Student: The target is RNA 2',3'-cyclic phosphodiesterase from Shewanella, with this sequence: MPTQTKRVFLGFSLSQTQTQAITAIQVQLPNNVRLVPSANLHMTLAFFGAATPAQLSALIDKVNRLHKPKFSVTLDTLSHWAKPKILCLRGDASDNRLLQLALDTQSLANELGLHCSEHHYNPHITLSRKAKAEVSGVDYQAIILHPKRLQLFESHPGPNGVEYPTLHSWPLS

The starting minibinder is: MPIWERPYAFSKMSMAELLRLAREGLDSGDDEASDFAEDVLDQAWRLSAKHGPNPEYEALQARYDRLYRSY

Here is the predicted structure of the unmutated complex.
């Protein structure tokens, strides 16, 4: 019988102040996009797709042993990404600690037969989905993230839309 | 008229019909179908979570993710 999987990803939650800054951007977006709810705002490190219980257990064990440094990232560019049809606030992984963490987690995904991204890691916070065009005239400040914890999230279908419960959490150091 | 421009009541459709629609949307090679495929697969996802694993759903979801997911 097929084993029930969970759709999982590693990422970072936002502070209340950062969430408020993102919400202030979101209210300026066109009314024809699907805004990401405040509770779901995050910056992804690695998406793994569907994981079996054995893969999930192995993933947690490997992340337990991983070096998980604190880092800084500046998200300063409002962008439309045409293929995924999102509006996002993005930056660059110029801090080598974040770049290396992203590379290490892709290596883990490969080892475990999980989904691996085929492109360069681009740190960003998704603001909306179903976005068909660039936007202009949006007032915002760059947002600097200094996350304290790395979280493993499940993507779970809730009664009012997708939810991202935390399955596991690790301090950055 | 492309299938992704027709009206549907996805919550009333069977898993088999949802997966057929998702496959046809993804097989089209037309990125305009991505919103349609996402919506169809969201309903299939809810059925799979409710009624148990479905390997065809998992395969189509993984295919969608490779093409369109930004994480």
């Amino acid at each position: 019988m097929p084993t029930q999987t969970k759709r999982v990803f590693l990422g970072f939650s936002l502070s209340q102040t950062q969430t408020q800054a993102i919400t202030a951007i979101q209210v300026q977006l066109p009314n024809n996009v699907r805004l990401v709810p405040s509770a779901n705002l995050h910056m992804t490190l690695a998406f793994f797709g569907a994981a079996t219980p054995a893969q999930l257990s192995a993933l947690i064990d490997k992340v337990n042993r991983l070096h998980k440094p604190k880092f800084s990232v500046t998200l300063d560019t409002l962008s439309h990404w045409a293929k995924p049809k999102i509006l996002c606030l993005r930056g660059d992984a110029s801090d080598n600690r974040l770049l290396q963490l992203a590379l290490d987690t892709q290596s883990l995904a490969n080892e475990l037969g999980l989904h691996c991204s085929e492109h360069h890691y681009n740190p960003h916070i998704t603001l909306s989905r179903k976005a068909k065009a660039e936007v202009s005239g949006v007032d915002y400040q760059a947002i600097i993230l200094h996350p304290k914890r790395l979280q493993l999230f499940e993507s779970h279908p809730g009664p009012n839309g997708v939810e991202y419960p935390t399955l596991h959490s690790w301090p950055l150091s | 008229m492309p299938i992704w421009e027709r009206p549907y009541a996805f919550s009333k459709m069977s898993m088999a019909e949802l997966l057929r629609l998702a496959r046809e949307g993804l097989d089209s090679g037309d990125d305009e179908a991505s919103d349609f495929a996402e919506d169809v697969l969201d309903q299939a996802w809810r059925l799979s979570a409710k009624h148990g694993p479905n390997p065809e759903y998992e395969a189509l979801q993984a295919r969608y993710d490779r093409l369109y997911r930004s994480y």

Tutor: All structures and binding effects here are computed predictions, so experiments might show something different.

Student: If the D39E variant were made, would it lose grip on the target?

Tutor: Yes, its predicted grip loosens. Asp39, in the binder's second helix, forms a salt bridge with target Lys130, and glutamate keeps it. The contacts don't explain the loss, though the longer side chain may fit less comfortably. The starting design remains our reference.

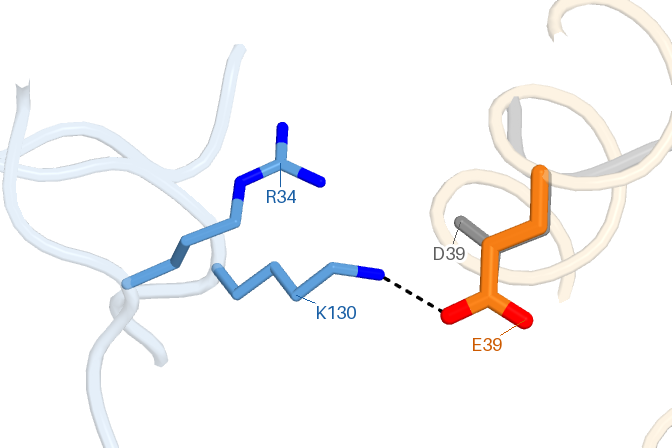
D39E with target Arg34 and Lys130, showing the old side chain in gray, the new one in orange and target residues in blue. Each close-up shows one of several predicted models, with close polar atoms joined by dashes; the text goes by what most predictions agree on, which may be fewer bonds.

Student: What happens to binding in the Y57V variant?

Tutor: It is predicted to go down. Tyr57, in the binder's third helix, only grazes target Arg7, and valine makes no lasting contact. Despite gains elsewhere, binder Trp45 loses its packing against target Ser155, His156 and Val162, so the tyrosine may support the interface indirectly.

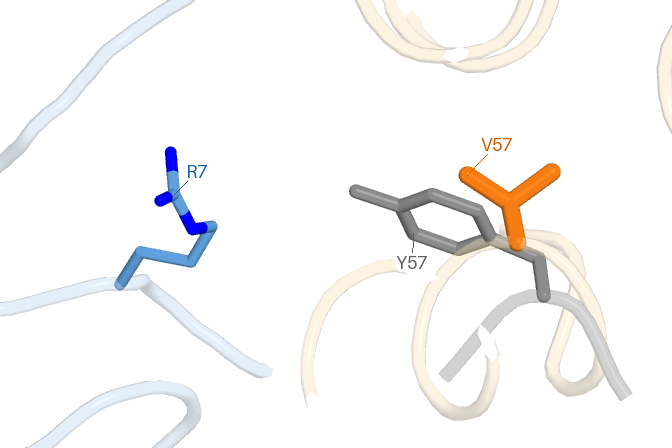
Y57V with target Arg7.

Student: What is your verdict on A49L: a help, a hindrance, or neither?

Tutor: A help to predicted binding, and this variant becomes the reference. Ala49, in the binder's second helix, hardly reaches target Gln4 and Pro157, whereas leucine rests against Pro157. Covering that nonpolar ring probably outweighs the loss of a hydrogen bond from binder Arg46 to the backbone of target Gly158.

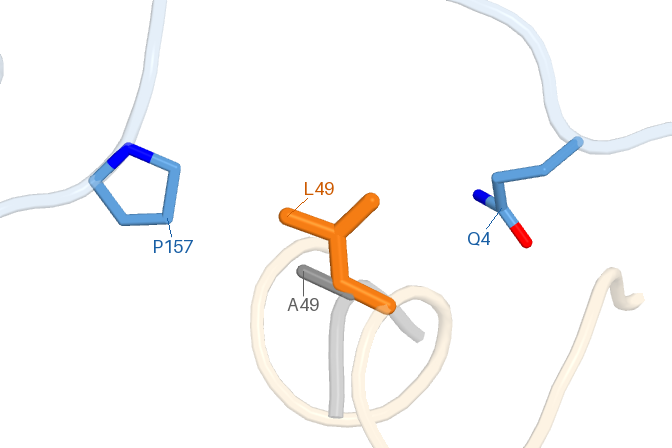
A49L with target Gln4 and Pro157.

Student: Is the G25A variant a better binder than the reference?

Tutor: Yes, it is predicted to be better, and it becomes the new reference. Neither residue has a stable target contact from this spot in the first helix, and binder Asp35 stops packing against target Lys85. The contacts don't account for the gain; alanine may steady the helix, since it favors that shape more than glycine does.

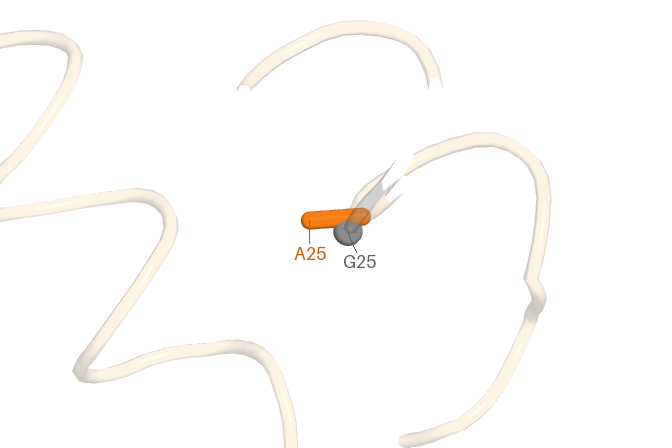
G25A, with no target residue close enough to be drawn.

Student: Should I expect S70E to leave binding intact, or change it?

Tutor: Expect it to stay intact. Ser70, in the binder's terminal loop, sits against target Trp81 and Pro84. Glutamate only brushes those residues, along with target His119 and His124. Its charge finds no salt bridge, and the reference keeps serine.

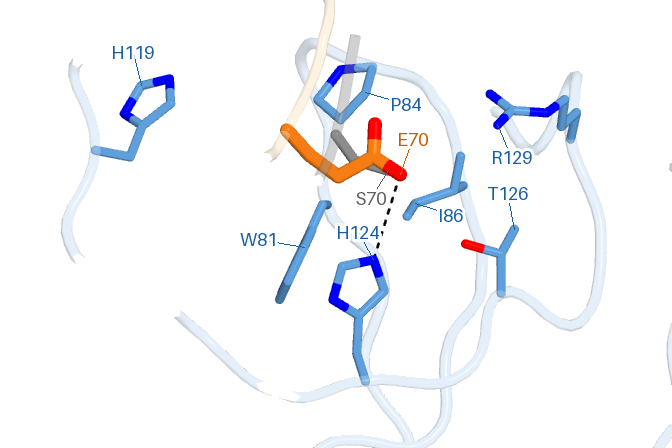
S70E with target Trp81, Pro84, His119, His124 and their neighbors.

Student: Does Y68E reduce the binder's affinity for the target?

Tutor: Yes, predicted affinity falls sharply. Tyr68, in the binder's third helix, lies against target Lys83. Glutamate might seem a natural partner for lysine, but this variant has no reliably modelled placement on the target. A plausible reading is that the ring's broad surface against the lysine's carbon chain matters more than an opposite charge.

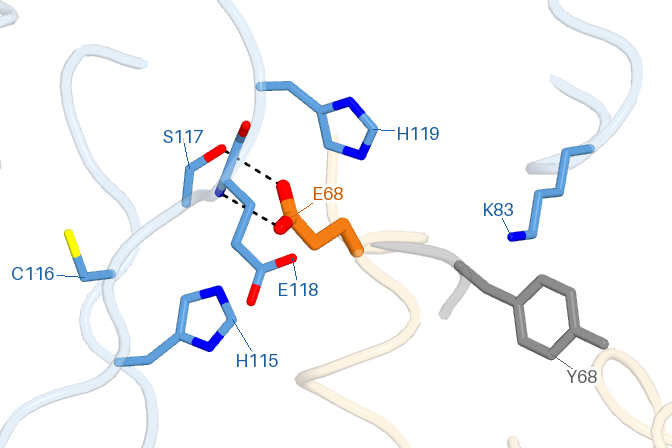
Y68E with target Lys83 and the stretch from His115 to His119.

Student: Would the P53W variant lose grip on the target?

Tutor: Yes, its modelled grip loosens. Pro53, in the loop before the binder's third helix, nestles against target Pro2, Thr3 and Gln4. Tryptophan, though much larger, keeps only Thr3. Proline's compact, rigid ring probably shapes the loop to suit this end of the target.

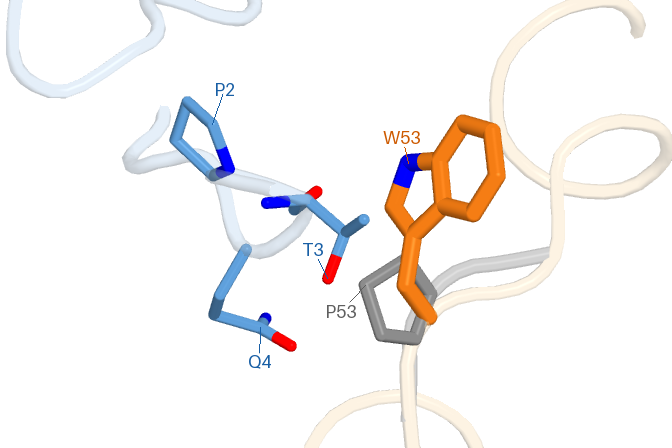
P53W with target Pro2, Thr3 and Gln4.

Student: What happens to binding with D35G?

Tutor: It is predicted to stay put. In the reference, Asp35 of the binder's second helix leans on target Lys130, while glycine scarcely meets Lys130 or Lys85. Other contacts shift and may compensate: target Arg34, for example, trades its salt bridge with binder Glu38 for one with binder Asp39. The mutation is not carried forward.

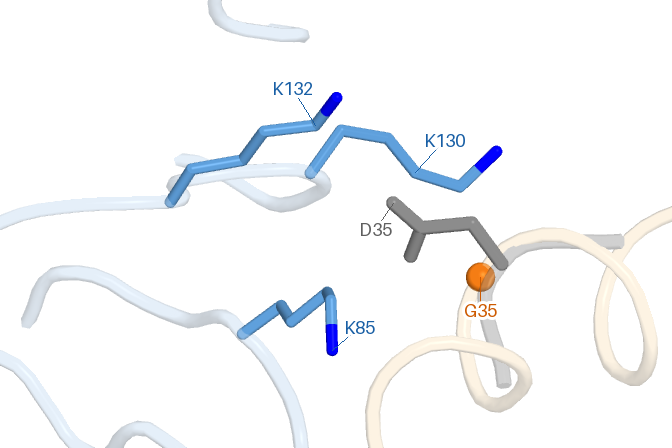
D35G with target Lys85, Lys130 and Lys132.

Student: Is R69L a help, a hindrance, or neither?

Tutor: A hindrance, according to the prediction. Arg69, in the binder's terminal loop, packs against target Phe47 but lies near the like charges of target Arg7 and Arg129. Leucine keeps the Phe47 contact and removes the apparent repulsion, so the contacts leave this loss unexplained.

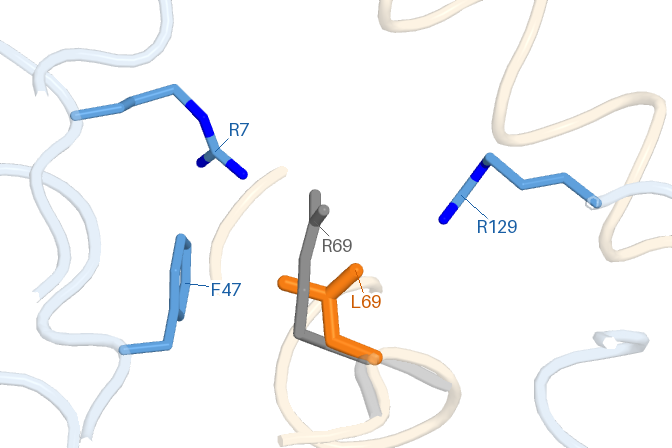
R69L with target Arg7, Phe47 and Arg129.

Student: Does the Q61D variant bind better than the reference?

Tutor: No, it is predicted to be a far poorer binder. Gln61, in the binder's third helix, lies along target Arg7, and aspartate forms a salt bridge there instead. However, binder Asp65 loses its own bridge to Arg7, binder Glu58 loses its hydrogen bond to target Thr5, and binder Pro53 leaves target Gln4. Despite new contacts elsewhere, the shorter, charged side chain seems to upset an arrangement that glutamine fits.

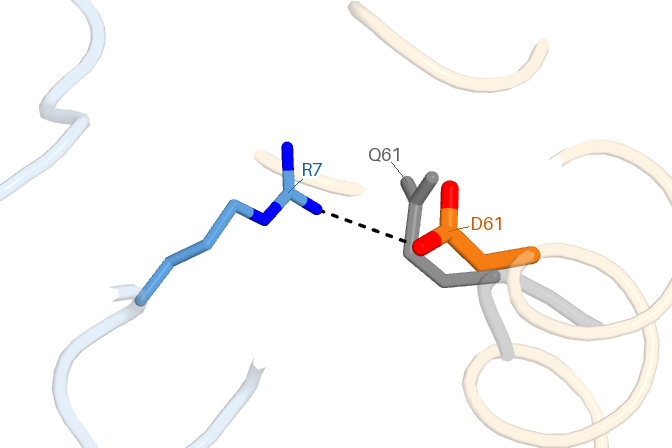
Q61D with target Arg7.

Student: Should I expect Q61F to preserve binding, or change it?

Tutor: Expect a large change for the worse. With phenylalanine replacing the glutamine beside target Arg7, the binder cannot be placed with confidence, so its new contacts are unknown. Together with Q61D, this suggests that the site needs something like glutamine's length, flexibility and neutral polarity.

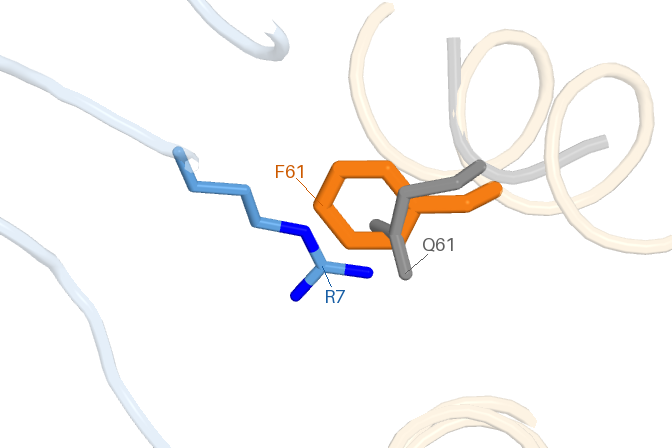
Q61F with target Arg7.

Student: Does D65V reduce affinity?

Tutor: Yes, computed affinity drops steeply. Asp65, in the binder's third helix, pairs with target Arg7 and touches target Phe47. Valine keeps the packing but cannot form the salt bridge. Binder Glu58 also loses target Thr5, and binder Arg69 loses Phe47. As with Q61D, a large loss accompanies the broken bridge, which suggests that it anchors this helix.

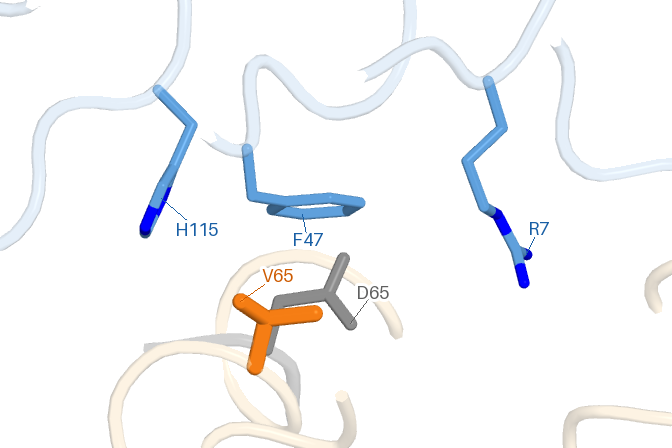
D65V with target Arg7, Phe47 and His115.

Student: If the Y71F variant were made, would its grip loosen?

Tutor: No, its predicted grip stays about the same. Tyr71, at the binder's tip, contacts target Phe47, His115 and Ser117, with a hydrogen bond to His115. Phenylalanine lacks the hydroxyl and settles against target Trp81 and His119 instead, apparently an even exchange. The reference keeps tyrosine.

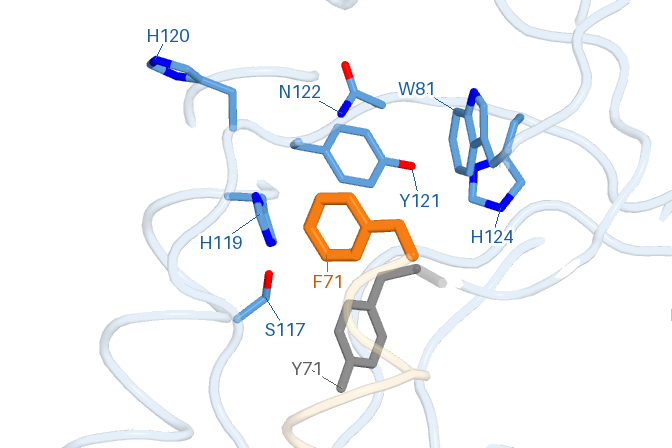
Y71F with target Trp81, Ser117, His119 and their neighbors.

Student: What happens to binding in the E32Y variant?

Tutor: It is predicted to fall a long way. Glu32, in the binder's second helix, only skims target Lys85, as does tyrosine, and binder Asp35 even gains a salt bridge to that lysine. These contacts don't explain the drop. Longer-range attraction between glutamate and this positively charged region is one possibility.

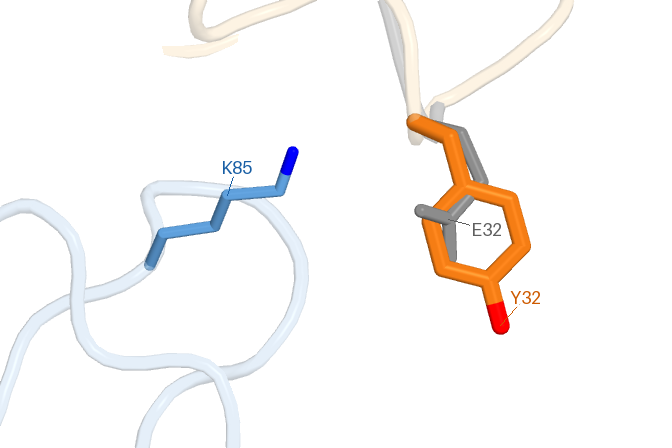
E32Y with target Lys85.

Student: How would you judge D42F: a help, a hindrance, or neither?

Tutor: A help to modelled binding, and this variant becomes the reference. Asp42, in the binder's second helix, has no consistent partner on the target. Phenylalanine reaches target Pro157, Gly161 and Val162. Its ring probably extends the nonpolar patch that binder Trp45 and Leu49 already form around Pro157.

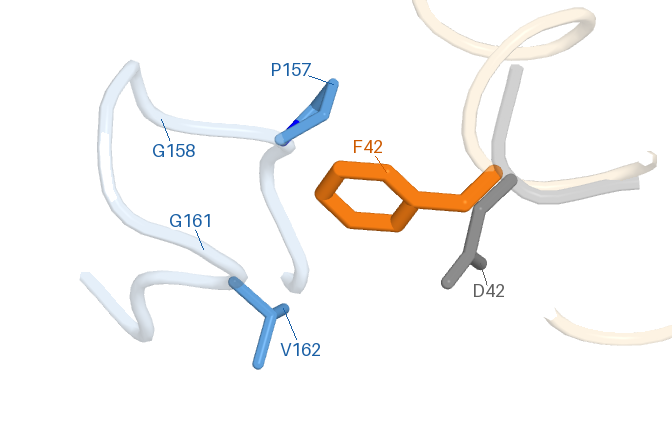
D42F with target Pro157, Gly158, Gly161 and Val162.

Student: Is the E38W variant a better binder than this reference?

Tutor: No, it is predicted to be poorer. Glu38, in the binder's second helix, forms a salt bridge with target Arg34, while tryptophan makes only glancing contact. An aromatic ring can stack on arginine, but here it seems to offer little in place of the charge pair.

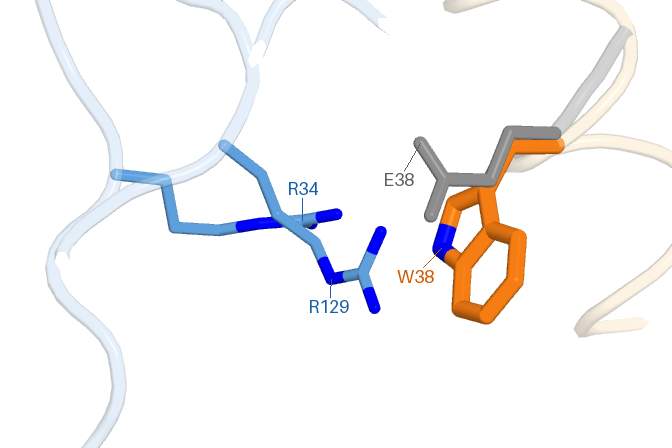
E38W with target Arg34 and Arg129.

Student: Should I expect Y57I to leave binding as it is, or change it?

Tutor: Expect a change for the worse. Isoleucine loses binder Tyr57's faint contact with target Arg7, although binder Tyr71 gains packing against target Thr44. Both isoleucine and valine lack the ring and branch close to the backbone, so they may support the third helix less well.

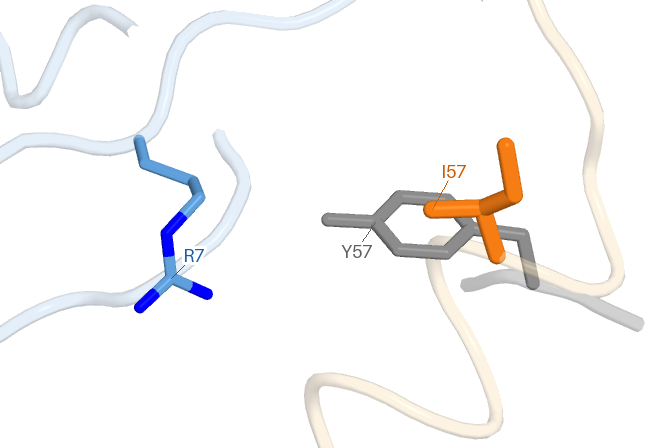
Y57I with target Arg7.

Student: Does D35S reduce affinity for the target?

Tutor: No, predicted affinity holds steady, and the reference is unchanged. Serine rests against target Lys130 just as binder Asp35 does. Since glycine is also tolerated, the negative charge at this position appears dispensable.

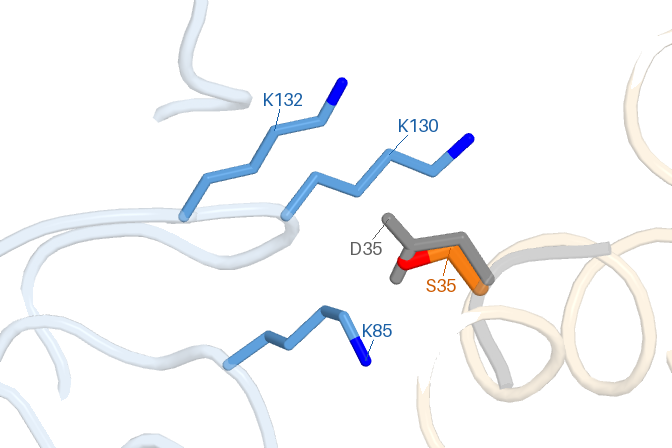
D35S with target Lys85, Lys130 and Lys132.

Student: Which design comes out best overall?

Tutor: The one carrying G25A, D42F and A49L. It is predicted to bind far better than the starting design, and its interface is modelled with confidence. Its sequence is: MPIWERPYAFSKMSMAELLRLAREALDSGDDEASDFAEDVLFQAWRLSLKHGPNPEYEALQARYDRLYRSY

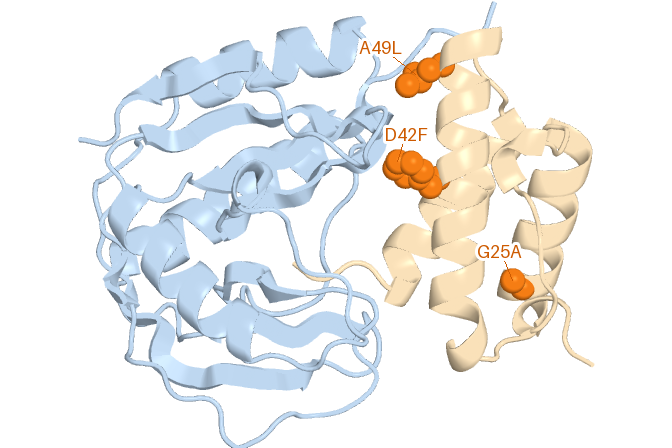
The final complex, with the target in pale blue, the binder in pale orange and the side chains changed by G25A, D42F and A49L as orange spheres.

Student: What does this target want from a binder?

Tutor: The predictions favor large nonpolar side chains around target Pro157, supplied by binder Phe42 and Leu49 alongside Trp45. Away from the interface, they prefer alanine to glycine at binder position 25.

At target Arg7, they favor neutral Gln61 and acidic Asp65 on the binder. They also favor binder Glu38 facing target Arg34, the shorter acid Asp39 facing target Lys130, aromatic Tyr68 against target Lys83, and compact Pro53 against the start of the target chain. Binder Glu32, Tyr57 and Arg69 are worth keeping too, although their contacts don't show why. Binder positions 35, 70 and 71 tolerate the mutations tried, without benefit.

The predictions argue against trading established salt bridges for nonpolar side chains, forcing large rings into binder positions 53 or 61, and introducing an acid merely because a target lysine or arginine is close. Added bulk is favored where a binder residue with little contact faces nonpolar target surface.